Scientist: A phenylalanine near the end of the target's chain marks this binding site. The target is a nuclear transport factor 2 family protein from Actinomycetes: MITVDNTLAERIRSLFAAVDNRDTAALAELFDDNITFRFGSADPIDGKEAVLSTSEAFLGSLAGIRHEIENLWQVDTDRVVVTMTVHYDRTDGGKVSLPCVNTFRIRDNHITEYQIYMDVNPVFA

The starting design is an 89-residue minibinder: NKPPGDYTKGEIILNVIFMIADLASAKNDEDRVRKARAILEFMRDNGAAANLVKMFINYMKRHYGDDEHLKEIMEELRELLEEALRREQ

Predicted starting complex, target first:
């Protein structure tokens, strides 16, 4: 059983705030230069520029997004698991809320690994 | 991956998003042109919605500006956007 490091928790909450606000500069500060990102079963995306471009493209397909954190569990000295409900505003005016899990590795206050587990298909149905 | 014409709207959007990640990792101008053209052709072949085509045009302008190597692709993207907008009227 690992007690949650408040610094790690603050970095993770800052990530979701940055995404919700479409704050690219804040995302760039949180990500390690060599971050690895994976969404579901897709191939990993490596490198800060590629991951930021992916985020820009995804957020650009939506009218809005809001992360509602349900649990934040530190499962190792440098690994965090977050469960949440994500609220999506579609560009056609529709609204969808979906369960989601994110996992992270954080070293030297930068996210080095970021994995998203969800079924995103209802967002674009 | 699926044959053209079998993708849902969501699958088209997701494929474009991940193809943009690949484009962002292009090693040189020739590789960048090839990857950008792949996205254009994918969107054309699958009847991408106007808002998705517009998102990619904005991405290209923001990241590559008036790069001469990409000029022809940008012209084709604008034509594709016009076609999509007419289809959605």
């Amino acid at each position: 059983m690992i007690t949650v490091d408040n610094t790690l928790a603050e970095r993770i909450r800052s990530l979701f705030a940055a995404v919700d606000n479409r704050d690219t500069a804040a995302l760039a500060e949180l990500f390690d230069d060599n971050i690895t990102f994976r969404f579901g079963s897709a191939d990993p995306i490596d490198g800060k520029e590629a991951v930021l471009s992916t985020s820009e493209a995804f957020l650009g397909s939506l009218a809005g997004i809001r992360h509602e954190i349900e649990n934040l569990w530190q499962v190792d000295t440098d690994r965090v698991v977050v469960t949440m409900t994500v609220h999506y505003d579609r560009t056609d005016g529709g609204k969808v809320s979906l369960p989601c899990v994110n996992t992270f590795r954080i070293r030297d206050n930068h996210i080095t690994e970021y994995q998203i587990y969800m079924d995103v298909n209802p967002v674009f149905a | 991956n699926k044959p053209p014409g079998d993708y849902t709207k969501g699958e088209i959007i997701l494929n474009v998003i991940f193809m943009i990640a690949d484009l962002a990792s292009a090693k040189n101008d020739e590789d960048r042109v090839r990857k950008a053209r792949a996205i254009l052709e994918f969107m054309r072949d699958n009847g991408a919605a106007a808002n998705l085509v517009k998102m990619f045009i904005n991405y290209m302008k923001r990241h590559y500006g008036d790069d001469e190597h990409l000029k022809e692709i940008m012209e084709e993207l604008r034509e594709l956007l016009e076609e999509a907008l007419r289809r959605e009227q």

Colleague: Every structure and outcome here is computed, so any verdict on binding describes the quality of a predicted interface, with no experiment behind it.

Scientist: What happens with the binder mutations L to M at position 14 and N to H at position 51?

Colleague: The modelled interface improves greatly, and both carry forward. In helix 1, L14 rests against the target's V120 and F124, whereas M14 keeps V120 and reaches F39 and F58, perhaps because a flexible chain fits between aromatic rings. In helix 3, H51 gives up a hydrogen bond to target T91 and only grazes it and S61. Neither mutation can be credited alone.

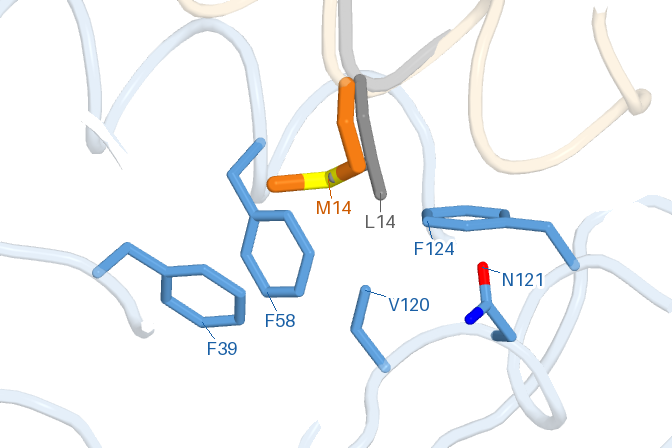
L to M at position 14, with the old side chain gray, the new one orange, and target F39, F58, V120 and F124 blue. Here and below, any dashes link polar atoms that lie close in one sampled model; the text counts only contacts that most of the models share.

Scientist: And F to M at position 18, with H to S at position 63?

Colleague: That ranks far below the best design so far, and the model cannot place it reliably. It removes the ring lying against target F39, A42 and I45, and the histidine that hydrogen-bonds to target E56. Either loss could matter.

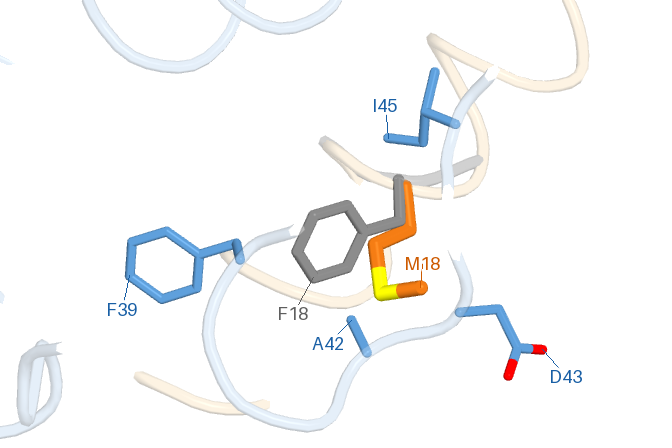
F to M at position 18, superimposed on the earlier pose beside target F39, A42 and I45.

Scientist: What about I to W at position 20 and M to H at position 55?

Colleague: By the model, it is much less likely to bind. Both positions still touch target A57, and H55 adds hydrogen bonds to the target backbone at E56 and A57. The contacts don't explain the drop.

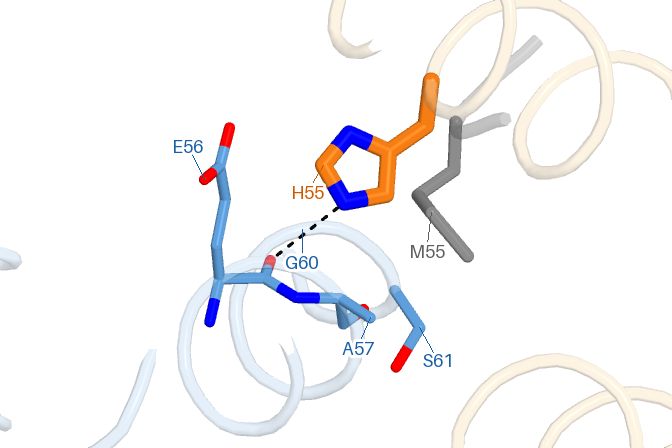
M to H at position 55, near target E56, A57 and G60.

Scientist: How does I to V at position 13 fare?

Colleague: It ranks higher and becomes the best design so far. Valine keeps the contact with target F124, while binder T8, in a loop, gains a hydrogen bond to target N121. The shorter side chain may let this end settle closer.

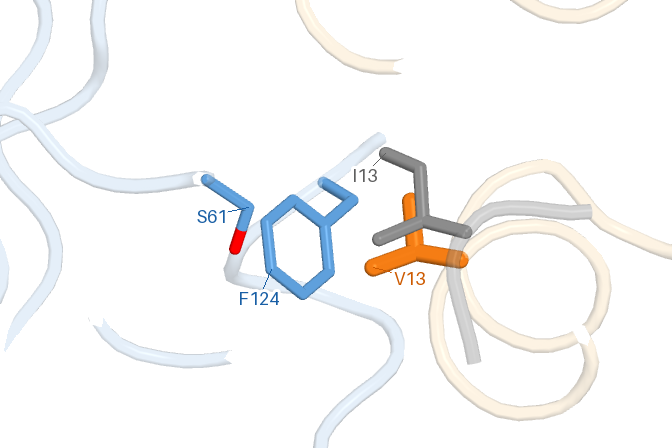
I to V at position 13, with target S61 and F124.

Scientist: And A to G at position 21?

Colleague: The ranking is essentially unchanged, so A21 stays. Its methyl group meets target I45, while glycine only brushes target A50 and T54. That methyl appears dispensable.

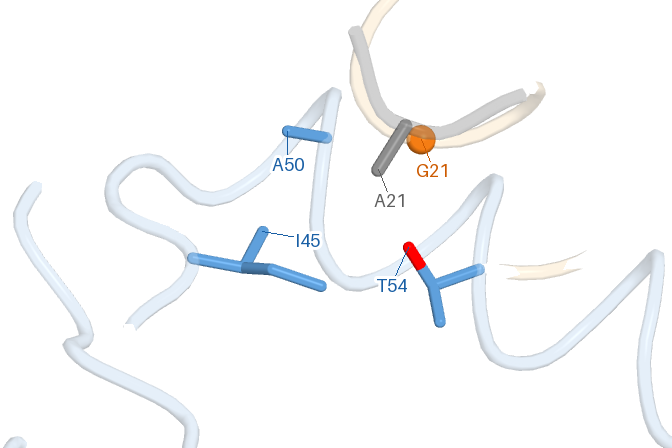
A to G at position 21, beside target I45, A50 and T54.

Scientist: What about M to H at position 55 with Y to N at position 59?

Colleague: The modelled interface deteriorates sharply. H55 keeps target G60 but loses A57. Y59 hydrogen-bonds to target S53 and lies against S53 and E56, whereas the shorter asparagine finds no lasting partner. Binder H63 also loses E56, suggesting that helix 3 loosens.

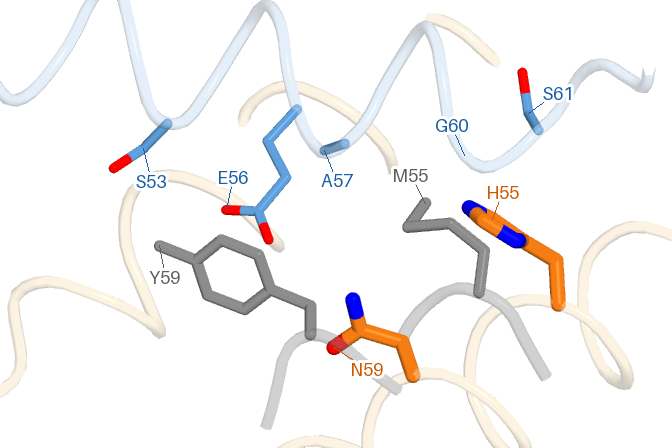
M to H at position 55 and Y to N at position 59, with target S53, E56, A57 and G60.

Scientist: Suppose we take K to P at position 9 and H to N at position 51?

Colleague: That design ranks lower. N51 recovers its hydrogen bond to target T91, and P9 skims target F124 but loses lysine's light touch on A125. Proline may disturb helix 1, or histidine may suit position 51 better; the pair leaves this open.

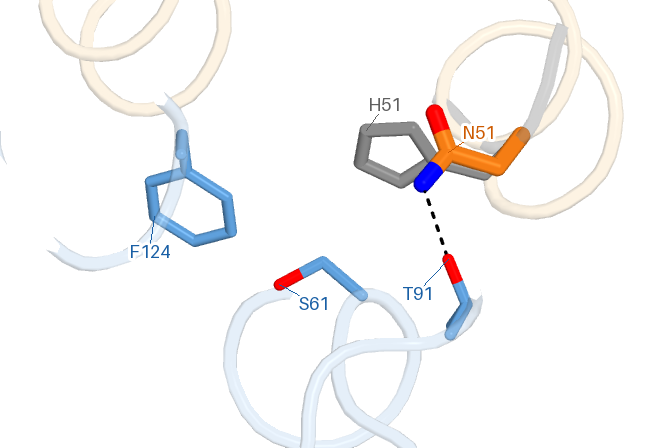
H to N at position 51, near target S61, T91 and F124.

Scientist: And M to Q at position 55, plus H to R at position 63?

Colleague: Binding is far less likely, by the model, and no dependable pose emerges. Glutamine puts a polar amide where methionine covers target A57 and G60, and arginine may not reproduce histidine's fit to target E56, despite its complementary charge.

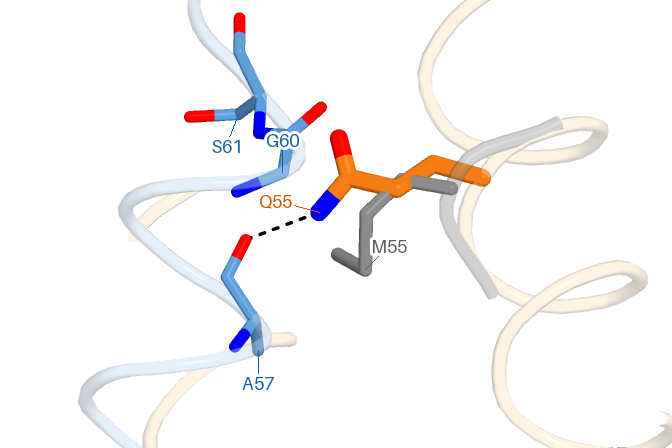
M to Q at position 55, with target A57, G60 and S61.

Scientist: What follows from H to Q at position 51 and Y to M at position 59?

Colleague: It ranks much lower. Q51 sits more firmly against target T91, but M59 lies on target E56 and A57 and leaves S53. Losing tyrosine's ring and hydroxyl is a plausible cause, though not isolated here.

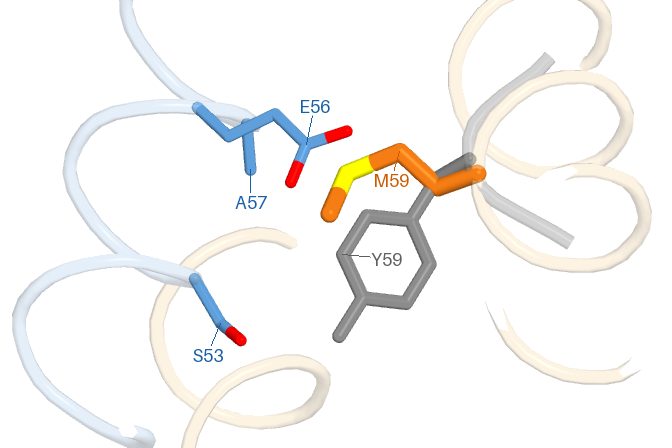
Y to M at position 59, beside target S53, E56 and A57.

Scientist: How about E to S at position 11 and A to H at position 24?

Colleague: The modelled interface deteriorates badly. Position 11 hardly reaches target N121 either way. The larger H24 presses on target E49 and S53, which alanine only grazes, and binder Y59 loses its packing against S53. Histidine may be crowding the tyrosine.

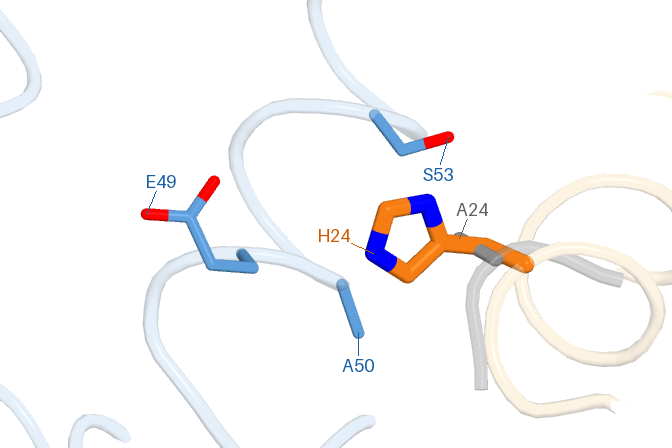
A to H at position 24, with target E49, A50 and S53.

Scientist: And T to N at position 8 with Y to H at position 59?

Colleague: The model makes it much less likely to bind. The hydrogen bonds from T8 to target N121 and from Y59 to target S53 both vanish, leaving faint contacts. Polarity alone seems insufficient without suitable geometry.

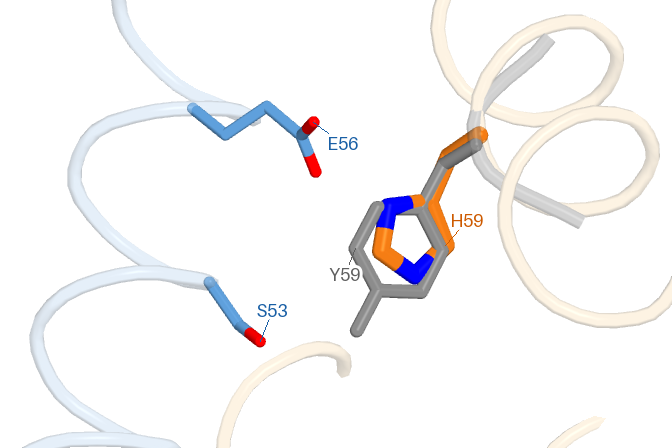
Y to H at position 59, near target S53 and E56.

Scientist: What does A to M at position 21 do?

Colleague: It ranks far lower, with no trustworthy placement. Alanine sits directly against target I45, so there is probably no room for a long side chain, which fits glycine being tolerated.

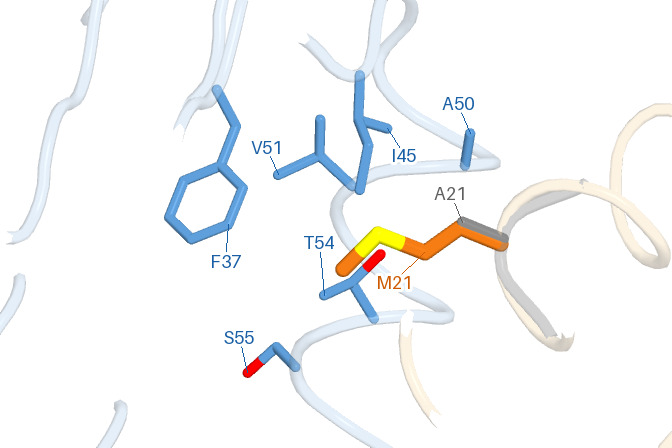
A to M at position 21, overlaid on the earlier pose among target I45, A50 and T54.

Scientist: And F to V at position 18?

Colleague: The modelled interface deteriorates markedly. Phenylalanine spans target F39, A42 and I45, while valine scarcely reaches A42. This single mutation suggests that the hydrophobic patch needs a large side chain.

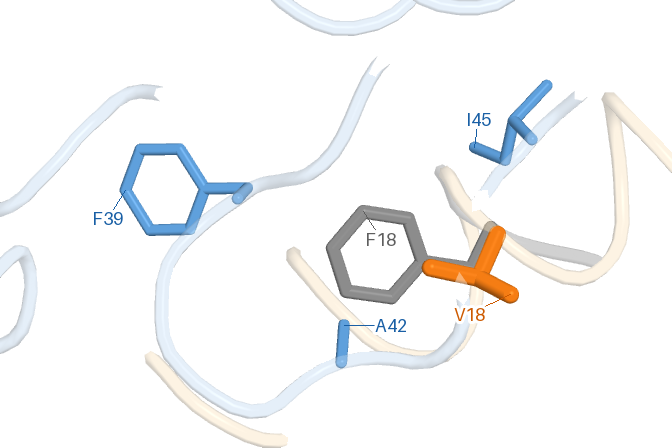
F to V at position 18, facing target F39, A42 and I45.

Scientist: What about I to V at position 17 and F to P at position 18?

Colleague: That ranks much lower. V17 retains target T54, A57 and F58, but P18 makes no stable contact, and binder T8 loses its bond to target N121. Proline is the likelier cause, since it removes the ring and can distort a helix.

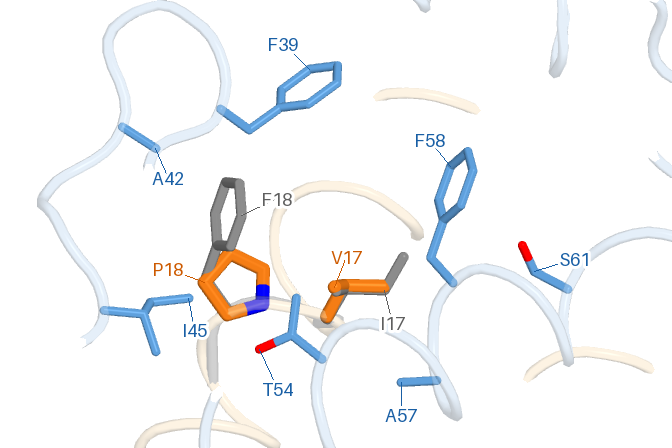
I to V at position 17 and F to P at position 18, with target F39, I45, T54, A57 and F58.

Scientist: And I to V at position 17 with S to V at position 25?

Colleague: It is more likely to bind, by the model, and both mutations join the best design so far. V17 keeps the same partners. Where serine just brushes target A50, V25 rests on E49 and A50. Binder F18 also gains target T54, and binder A21 gains A50. Extra nonpolar surface at 25 and less bulk at 17 could both help seat the helix.

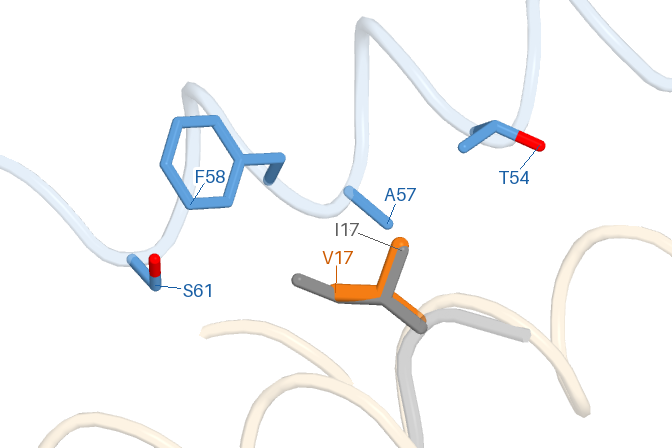
I to V at position 17, beside target T54, A57 and F58.

Scientist: How does G to Q at position 10 fare?

Colleague: The modelled interface deteriorates greatly. Glycine lightly touches target N121 and F124; glutamine lies against both and hydrogen-bonds to the N121 backbone. But binder T8, M14 and F18 lose target N121, V120 and F39, respectively. The added side chain may wedge helix 1 away.

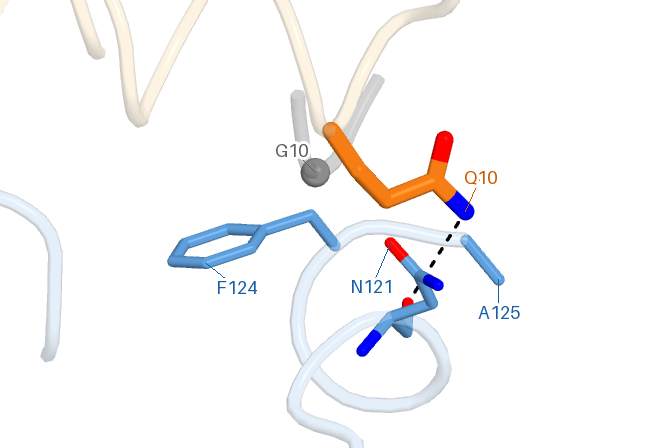
G to Q at position 10, near target N121, F124 and A125.

Scientist: And A to L at position 21?

Colleague: It ranks far lower, and its pose is uncertain. Leucine probably overfills the space alanine occupies against target I45 and A50, much as methionine seems to.

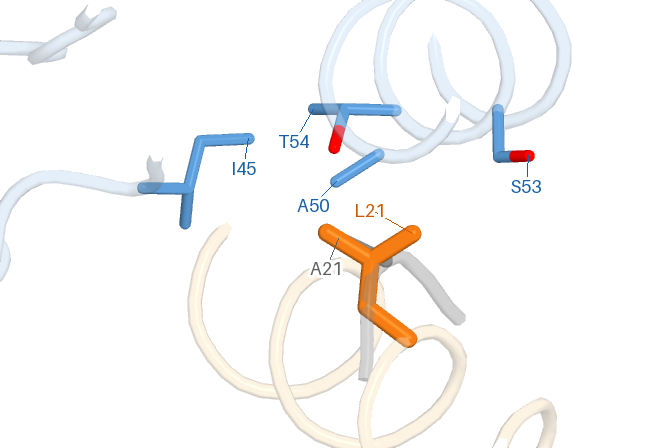
A to L at position 21, placed on the earlier pose with target I45, A50, S53 and T54.

Scientist: Which design is best overall?

Colleague: The one carrying V13, M14, V17, V25 and H51. It ranks far above the start, with a confidently predicted interface: NKPPGDYTKGEIVMNVVFMIADLAVAKNDEDRVRKARAILEFMRDNGAAAHLVKMFINYMKRHYGDDEHLKEIMEELRELLEEALRREQ

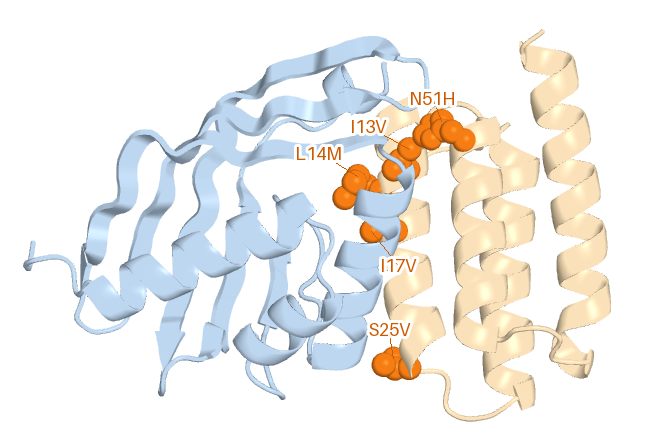
The final complex, with the target pale blue, the binder pale orange and side chains that differ from the start as orange spheres.

Scientist: So what does this target want from a binder?

Colleague: The predictions favor a nonpolar face on helix 1: a large ring at 18 over target F39, A42 and I45, methionine at 14 reaching F39, F58 and V120, and compact valines at 13, 17 and 25. On helix 3 they favor M55 against target A57 and G60, with Y59 and H63 hydrogen-bonding to target S53 and E56. Binder T8 adds a bond to target N121. Several of these preferences rest on paired mutations.

They disfavor shrinking F18, replacing Y59, making position 55 polar, or adding bulk at 10, 21 and probably 24. Those positions seem to need small residues so that the rest of the face can reach the target.